# Mutating a helical minibinder against a MarR family regulator

The target is a MarR family transcriptional regulator from Rhodospirillales, and the sequence shown may be one domain of it. Its binding site combines a partly hydrophobic helix face, an adjoining loop and strands bearing positively charged side chains.

Target sequence: MPHKLQALDLWRNVLVSSVKQAGPDLSSRQLALLLTVYLTPPPHTVRGLAGTLSISKPAISRALDRLGRLGFVRRKRDDADRRNVLVQRTVKGSVFLTEFSQLVLTSQQAAMAEATVEAGAGPVDIPPQPLPEDASNELVLAGSPD

Starting binder, 65 residues: DEAFKEFLEIMKSHFADLKEEYEDLMEELKKGDDKDKVRKELKEFKESLKLLIKYFKKDFKELLQ

Modelled complex:
Amino acid sequence: MPHKLQALDLWRNVLVSSVKQAGPDLSSRQLALLLTVYLTPPPHTVRGLAGTLSISKPAISRALDRLGRLGFVRRKRDDADRRNVLVQRTVKGSVFLTEFSQLVLTSQQAAMAEATVEAGAGPVDIPPQPLPEDASNELVLAGSPD
Amino acid sequence: DEAFKEFLEIMKSHFADLKEEYEDLMEELKKGDDKDKVRKELKEFKESLKLLIKYFKKDFKELLQ
């Protein structure tokens, strides 16, 4: 399987595994926002996250509303500048993302095992289609090293 | 050994998150002006604590295997 198709297959496996676990169905925007809050250095403000994701403040606020209802983030007024709303981590969000990372690792290991078997193989068939519409999560994944 | 170090790092991060939730709960309790918010935050803290204990036990078992 070509390297670019392996990347898509990794993404597919992660998403299929997530669906099978019946966890919350997060949009690409919501998942990107969640990962940004948890994987980049604080502080995180609503304004700053809107800039990072290049989307409007109302769109960020709606995504944060959903994540807040799921218990994955907390909002707190910034004592240093009361116009700012801080977005903070929760234990529930941390555990969810730790479990999600296990899905990524498992899928990555499966993809590496497949690549080893297919080493030196000729052209492969086009991978199965289609991708689910709501499966366009913007996970920042480390590519499989060769 | 590397698995044990990773377990410790993850648990340390989860406990740091729990500590921040506790501190926010105590801050809200000190204000004393919104009892419904305090009750909600206490419920959320209890859920976070229960969840953390559950995953500590699960991950610890897997580490010993």

On the target, V91, K92, S94, V95, T98 and E99 line the helix, R89 and T90 lie in the loop, and R74 and K76 form the basic patch. The binder's first helix runs across these regions with S13, H14, D17, L18, E21, D24 and E27, while its second meets the target helix with S48, L51 and Y55.

All structures and effects on binding are computed estimates that have not been tested experimentally. Each candidate is made from, and compared with, the working design, meaning the best so far. Mutations are always in the binder, and target residues are labeled as such.

## E20R/L51Y

E20R/L51Y is predicted to be damaging. E20, on the first helix, only grazes target R74, whereas L51, on the second, rests against target K92 and V95. The candidate has no reliable modeled placement, so its new contacts are unknown. Repulsion between arginines or crowding by the tyrosine could be responsible.

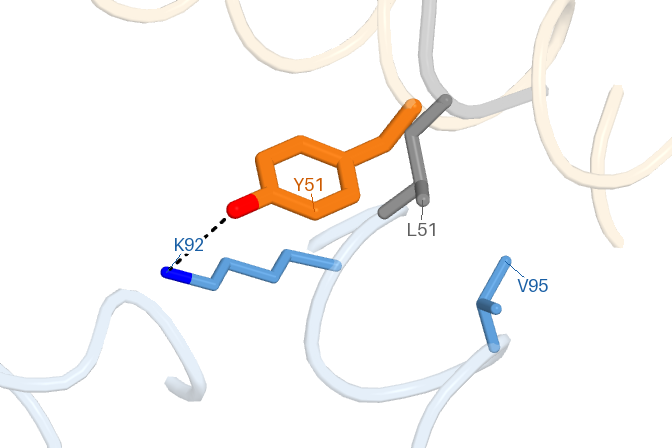
L51Y beside target K92 and V95, with the old side chain in gray, the new one in orange and target residues in blue. The close-ups each come from a single predicted structure, whose polar contacts are dashed; some don't hold up in repeat predictions, and the text doesn't count them.

## S13Q

S13Q is predicted to be tolerated, with no clear gain. The first-helix serine hydrogen bonds to target R89, and glutamine lies against that residue instead. One contact may compensate for the other, and S13 stays.

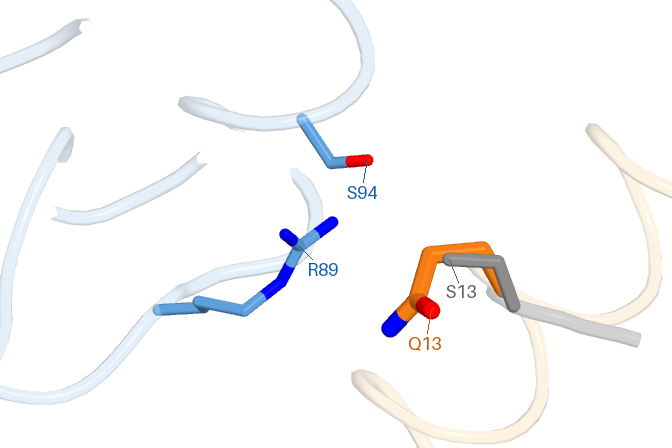
S13Q with target R89 and S94.

## D17H/Y55F

D17H/Y55F scores about level with the working design and is not kept. Histidine gives up the aspartate's salt bridge to target R89 and hydrogen bond to target S94, but still touches target R89 and V91 and adds T90. Phenylalanine, lacking the tyrosine hydroxyl, loses a hydrogen bond to target E99 and trades contact with target V95 and E99 for T98. These polar bonds may be dispensable, or the two mutations may offset each other.

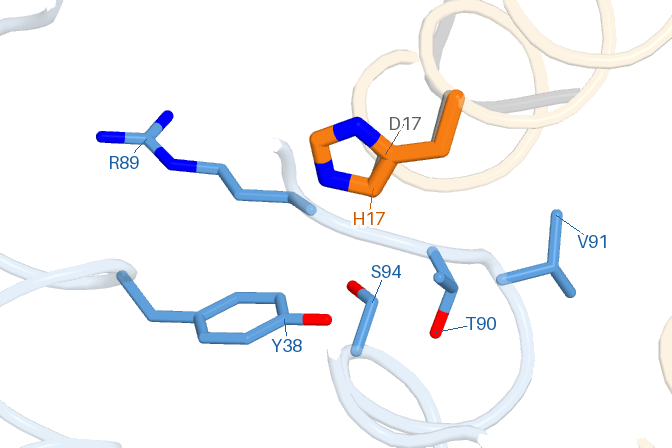
D17H among target Y38, R89, T90, V91 and S94.

## S48Q

The predicted effect of S48Q is strongly negative. The small second-helix serine sits against target V91, and with glutamine no dependable complex emerges. There is probably too little room here for a longer side chain.

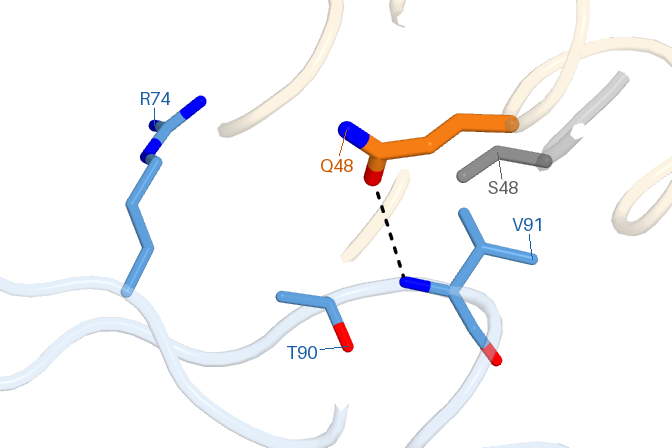
S48Q near target R74, T90 and V91.

## E21Y

E21Y is expected to reduce affinity. E21, on the first helix, contacts target R74 and T90 and hydrogen bonds to the backbone of target V91. The candidate's placement is uncertain, but a bulky ring seems unlikely to reproduce the carboxylate's bond to the backbone.

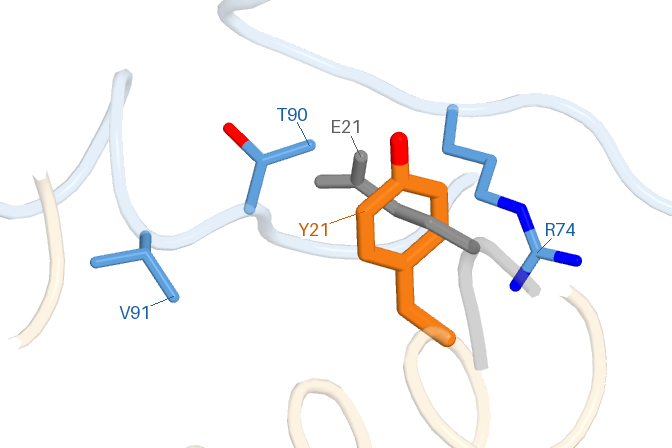
E21Y with target R74, T90 and V91.

## R39K

R39K is predicted to be tolerated. Neither side chain makes lasting contact with the target from this second-helix position, and the positive charge is conserved. With no evident benefit, the mutation is left behind.

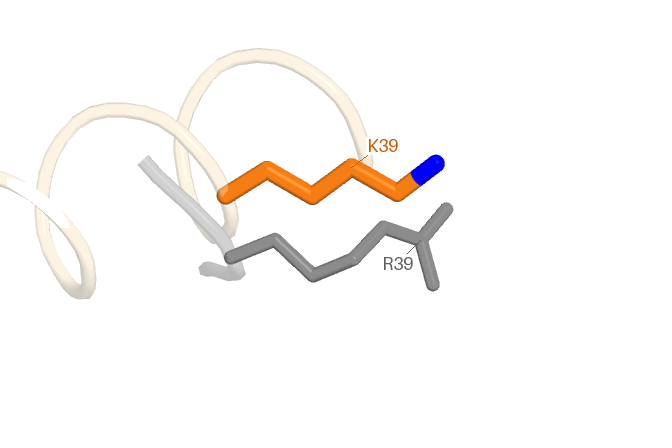
R39K, with no target residue near enough to be drawn.

## D17W/Y55K

D17W/Y55K scores far below the working design. It replaces the aspartate paired with target R89 and the tyrosine lying on target V95 and E99, and the binder can no longer be placed with confidence. Tryptophan may be too large beside the loop, or lysine may replace the tyrosine ring poorly.

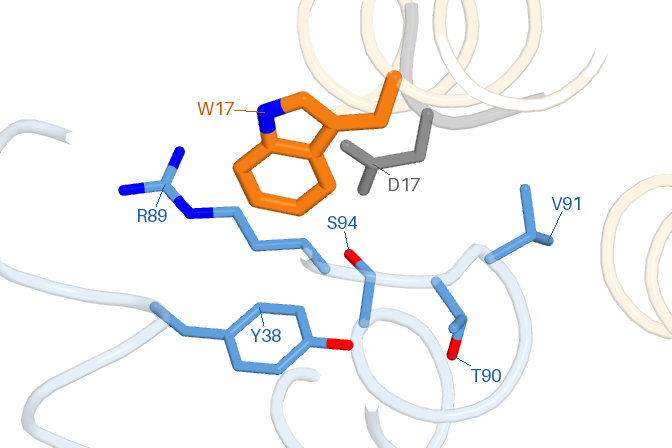
D17W among target Y38, R89, T90, V91 and S94.

## E27A/L52A

E27A/L52A is predicted to be severely damaging. E27 forms a salt bridge with target K76, although it also lies near the like-charged target D79. L52 only brushes target V91. The new contacts are unresolved; the cause could be the lost charge pair or weaker support between the binder's helices once the leucine is shortened.

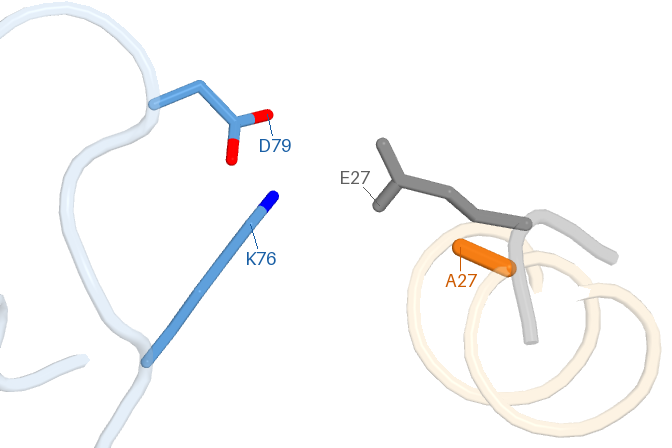
E27A beside target K76 and D79.

## S13W

The predicted effect of S13W is neutral. Tryptophan exchanges the hydrogen bond to target R89 for packing against target Y38 and S94. Elsewhere, D17 gains contact with target T90 and E21 loses contact with target R74. Position 13 appears to accommodate bulk without profiting from it, and serine is retained.

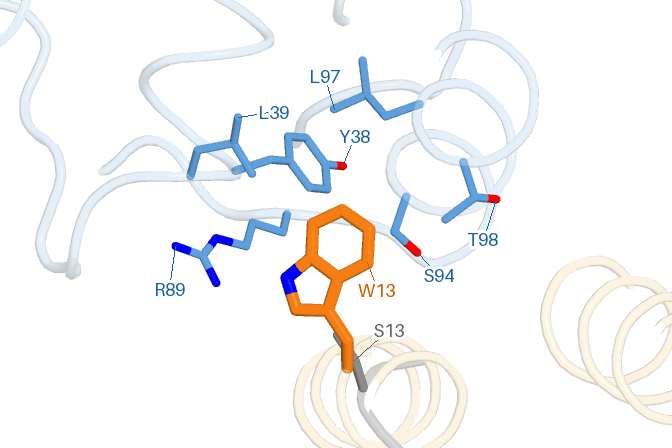
S13W with target Y38, L39, R89, S94, L97 and T98.

## L18F/L52H

A large drop in affinity is expected for L18F/L52H. The leucines approach target V91 from different helices, L18 directly and L52 marginally. No trustworthy binding arrangement is found for the candidate. Phenylalanine may crowd the valine, or the polar histidine may disturb the binder's own packing.

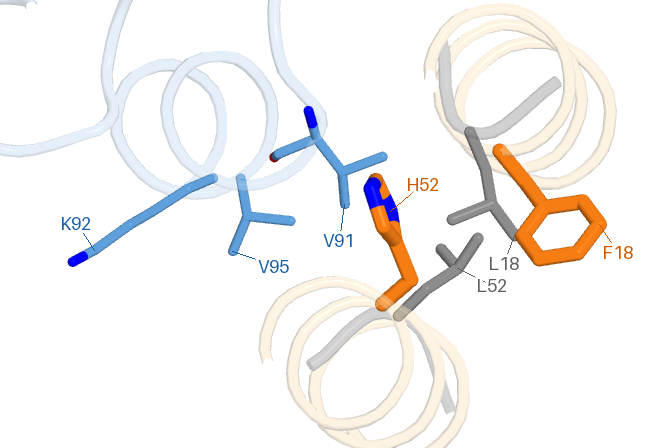
L18F/L52H laid onto the earlier design's pose, with target V91, K92 and V95.

## E21D

E21D is predicted to be highly damaging. Aspartate preserves the charge but is one methylene shorter, and the modeled complex becomes unreliable. This suggests that glutamate's reach to the backbone of target V91 matters, and that negative charge alone is insufficient.

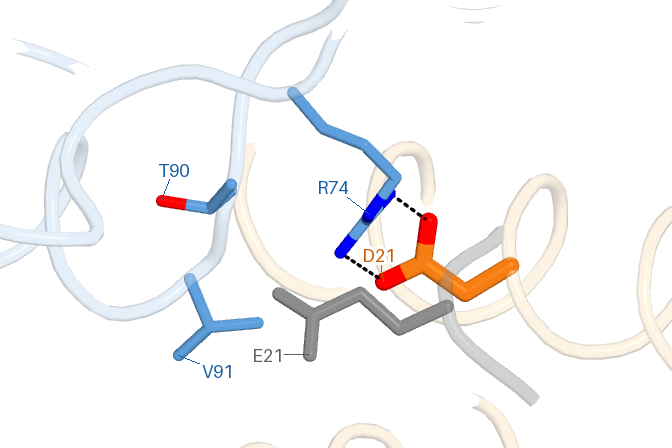
E21D beside target R74, T90 and V91.

## D17E/E21D

D17E/E21D scores far below the working design. The acid facing target R89 grows longer and the one bonded to the backbone of target V91 grows shorter, leaving no well-defined placement. E21D alone could account for the result, and D17E does not rescue it.

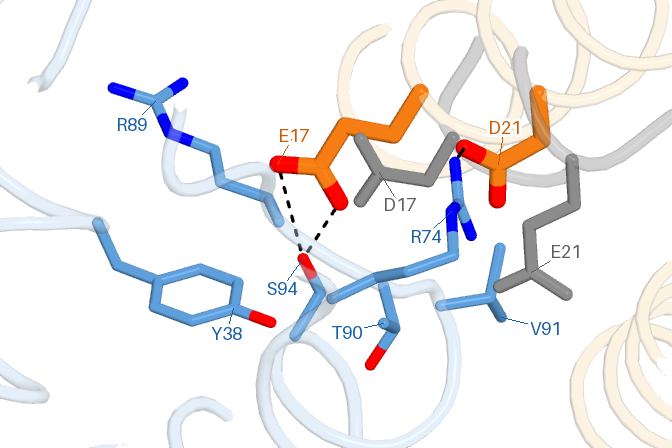
D17E/E21D with target Y38, R74, R89, T90, V91 and S94.

## D17N/E21I

For D17N/E21I, the predicted effect is strongly negative. Asparagine cannot form the salt bridge to target R89, and isoleucine's side chain cannot hydrogen bond to target V91. The new interface is uncertain. Earlier results make the loss of E21 a plausible cause, though this pair does not isolate it.

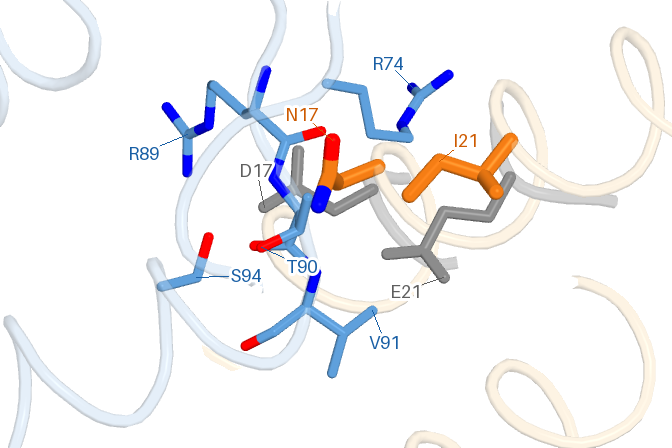
D17N/E21I laid onto the earlier design's pose, with target R74, R89, T90, V91 and S94.

## D17I

D17I is expected to enhance affinity greatly. Isoleucine gives up the salt bridge to target R89 and the hydrogen bond to target S94, and nestles against target R89, T90 and V91. Nearby, E21 loses contact with target R74.

The valine, the threonine methyl and the arginine's hydrocarbon stem offer a nonpolar surface, which isoleucine can probably cover without the cost of stripping water from a charge. Histidine touched the same residues without a gain, but it is more polar and came with Y55F. The D17I candidate becomes the working design.

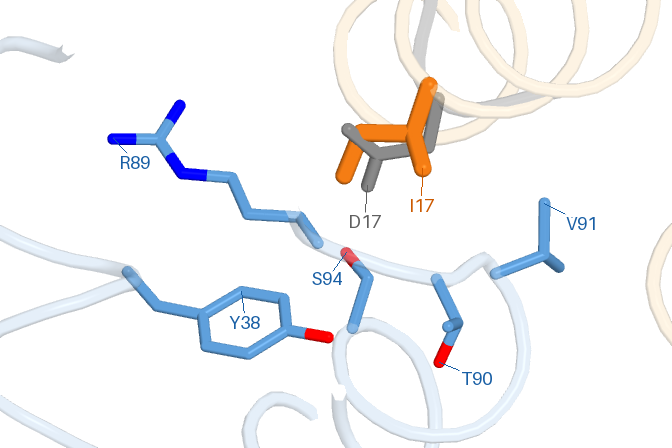
D17I with the old binder laid onto the new pose, showing target Y38, R89, T90, V91 and S94.

## I10L/D24R

I10L/D24R is predicted to be severely damaging. On the first helix, leucine loses the contact that I10 makes with target T98. Arginine replaces D24's salt bridges to target R74 and K76 with a positive charge pressed against target R74.

The binder shifts: H14 leaves target S94 and V95, while E21 and F45 settle against target V91 and L52 against target V95. Charge repulsion is a likely contributor, but its effect cannot be separated from that of I10L.

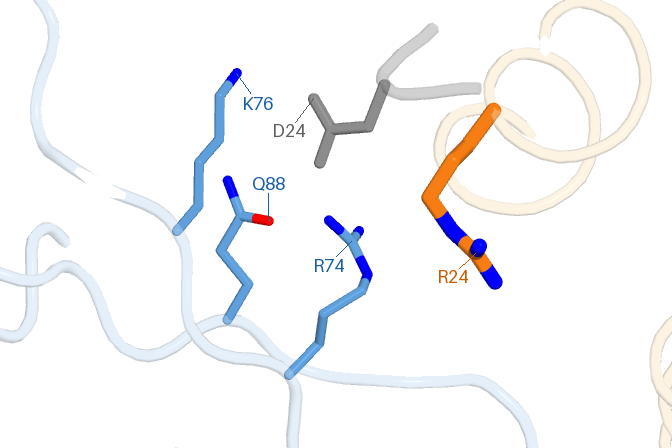
D24R with target R74, K76 and Q88.

## H14Y/D24N

H14Y/D24N scores below the working design. Tyrosine keeps histidine's packing against target S94 and V95 but hydrogen bonds to target T98 instead of S94. Asparagine replaces D24's salt bridges with hydrogen bonds to target K76 and Q88.

E41 and E44 gain salt bridges to target R74, yet L18 loses contact with target V91, L51 leaves target V95, and E21 loses its backbone hydrogen bond. These central losses may outweigh the new charge pairs.

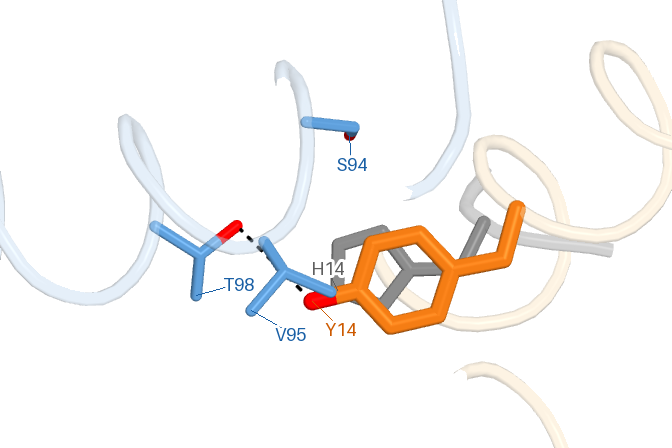
H14Y beside target S94, V95 and T98.

## H14F

H14F is expected to reduce affinity sharply. Phenylalanine still lies against target S94 and V95 but cannot make histidine's hydrogen bond to the serine. Contacts from I10 to target T98 and from L51 to target V95 also disappear, as does Y55's hydrogen bond to target E99. Histidine's small polar ring may help keep both helices aligned on the target.

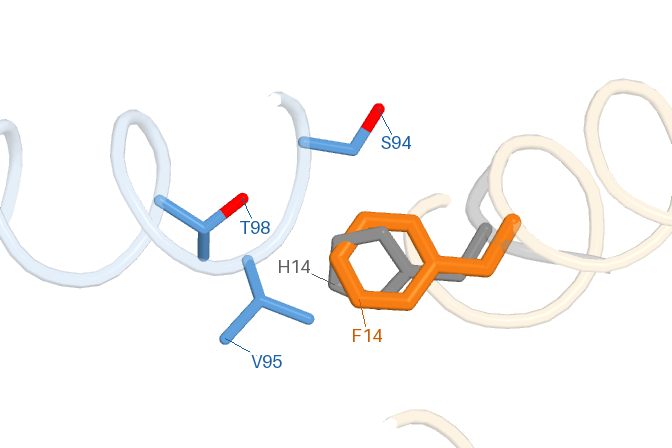
H14F beside target S94, V95 and T98.

## E41L/Y55R

E41L/Y55R is predicted to be advantageous. Position 41, on the second helix, has no consistent target contact before or after. Arginine at 55 preserves packing against target V95 and E99 and turns the hydrogen bond to that glutamate into a salt bridge.

A long stem with a charged tip plausibly suits this mixed surface, although leucine could also help by stabilizing the binder's helix. Both mutations join D17I in the working design.

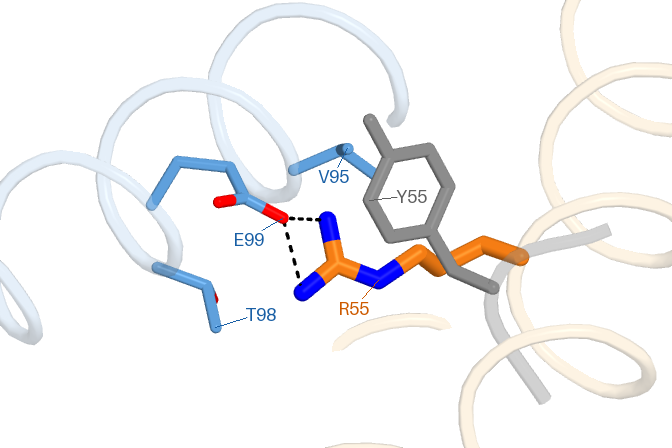
Y55R with target V95, T98 and E99.

## D24N

D24N is predicted to be tolerated, but brings no clear gain and is not adopted. Salt bridges to target R74 and K76 give way to hydrogen bonds with target K76 and Q88, and L41 now touches target R74. A neutral polar residue therefore seems adequate here. This points toward H14Y as the liability in H14Y/D24N, though the working design has since changed.

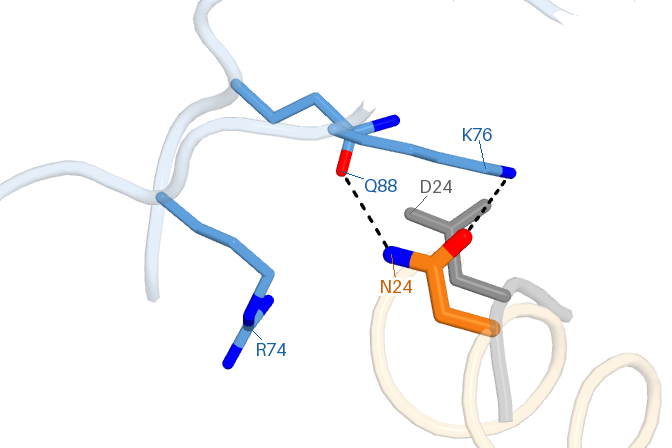
D24N with target R74, K76 and Q88.

## The resulting design

The best design overall carries D17I/E41L/Y55R. It scores far above the starting binder, and its interface is predicted with confidence.

Final sequence: DEAFKEFLEIMKSHFAILKEEYEDLMEELKKGDDKDKVRKLLKEFKESLKLLIKRFKKDFKELLQ

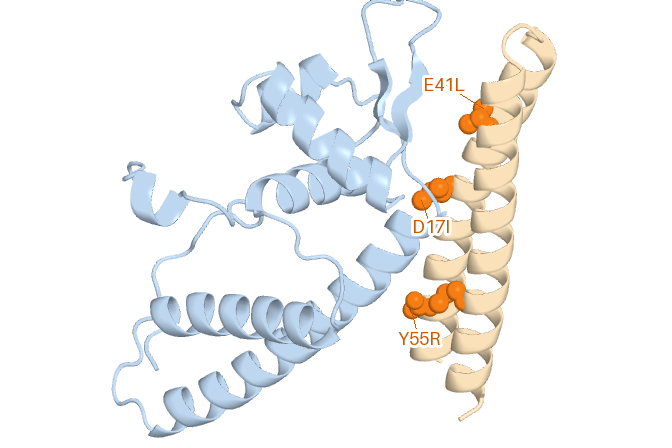
The whole final complex, with the target in pale blue, the binder in pale orange and the D17I/E41L/Y55R side chains as orange spheres.

## What this target wants from a binder

The predictions favor a close-fitting, largely nonpolar center around target V91 and V95. Isoleucine at binder position 17 is the clearest single gain, and it sits alongside L18, L51 and a small S48. Two polar side chains appear to position this center: E21, long enough to reach the backbone of target V91, and H14, hydrogen bonded to target S94.

At the edges, the favored design pairs R55 with target E99, a change assessed only together with E41L, and rests I10 on target T98. Aspartate or asparagine at 24 suits the basic patch, while E27 pairs with target K76 and K31 with target D79. Positions 13 and 39 are indifferent to the substitutions tried.

The predictions argue against shortening or replacing E21, enlarging S48 to glutamine, or putting phenylalanine at 14. Evidence from paired mutations also cautions against arginine facing the basic patch, tyrosine at 14, tryptophan at 17, and replacing the leucines at 18, 51 and 52.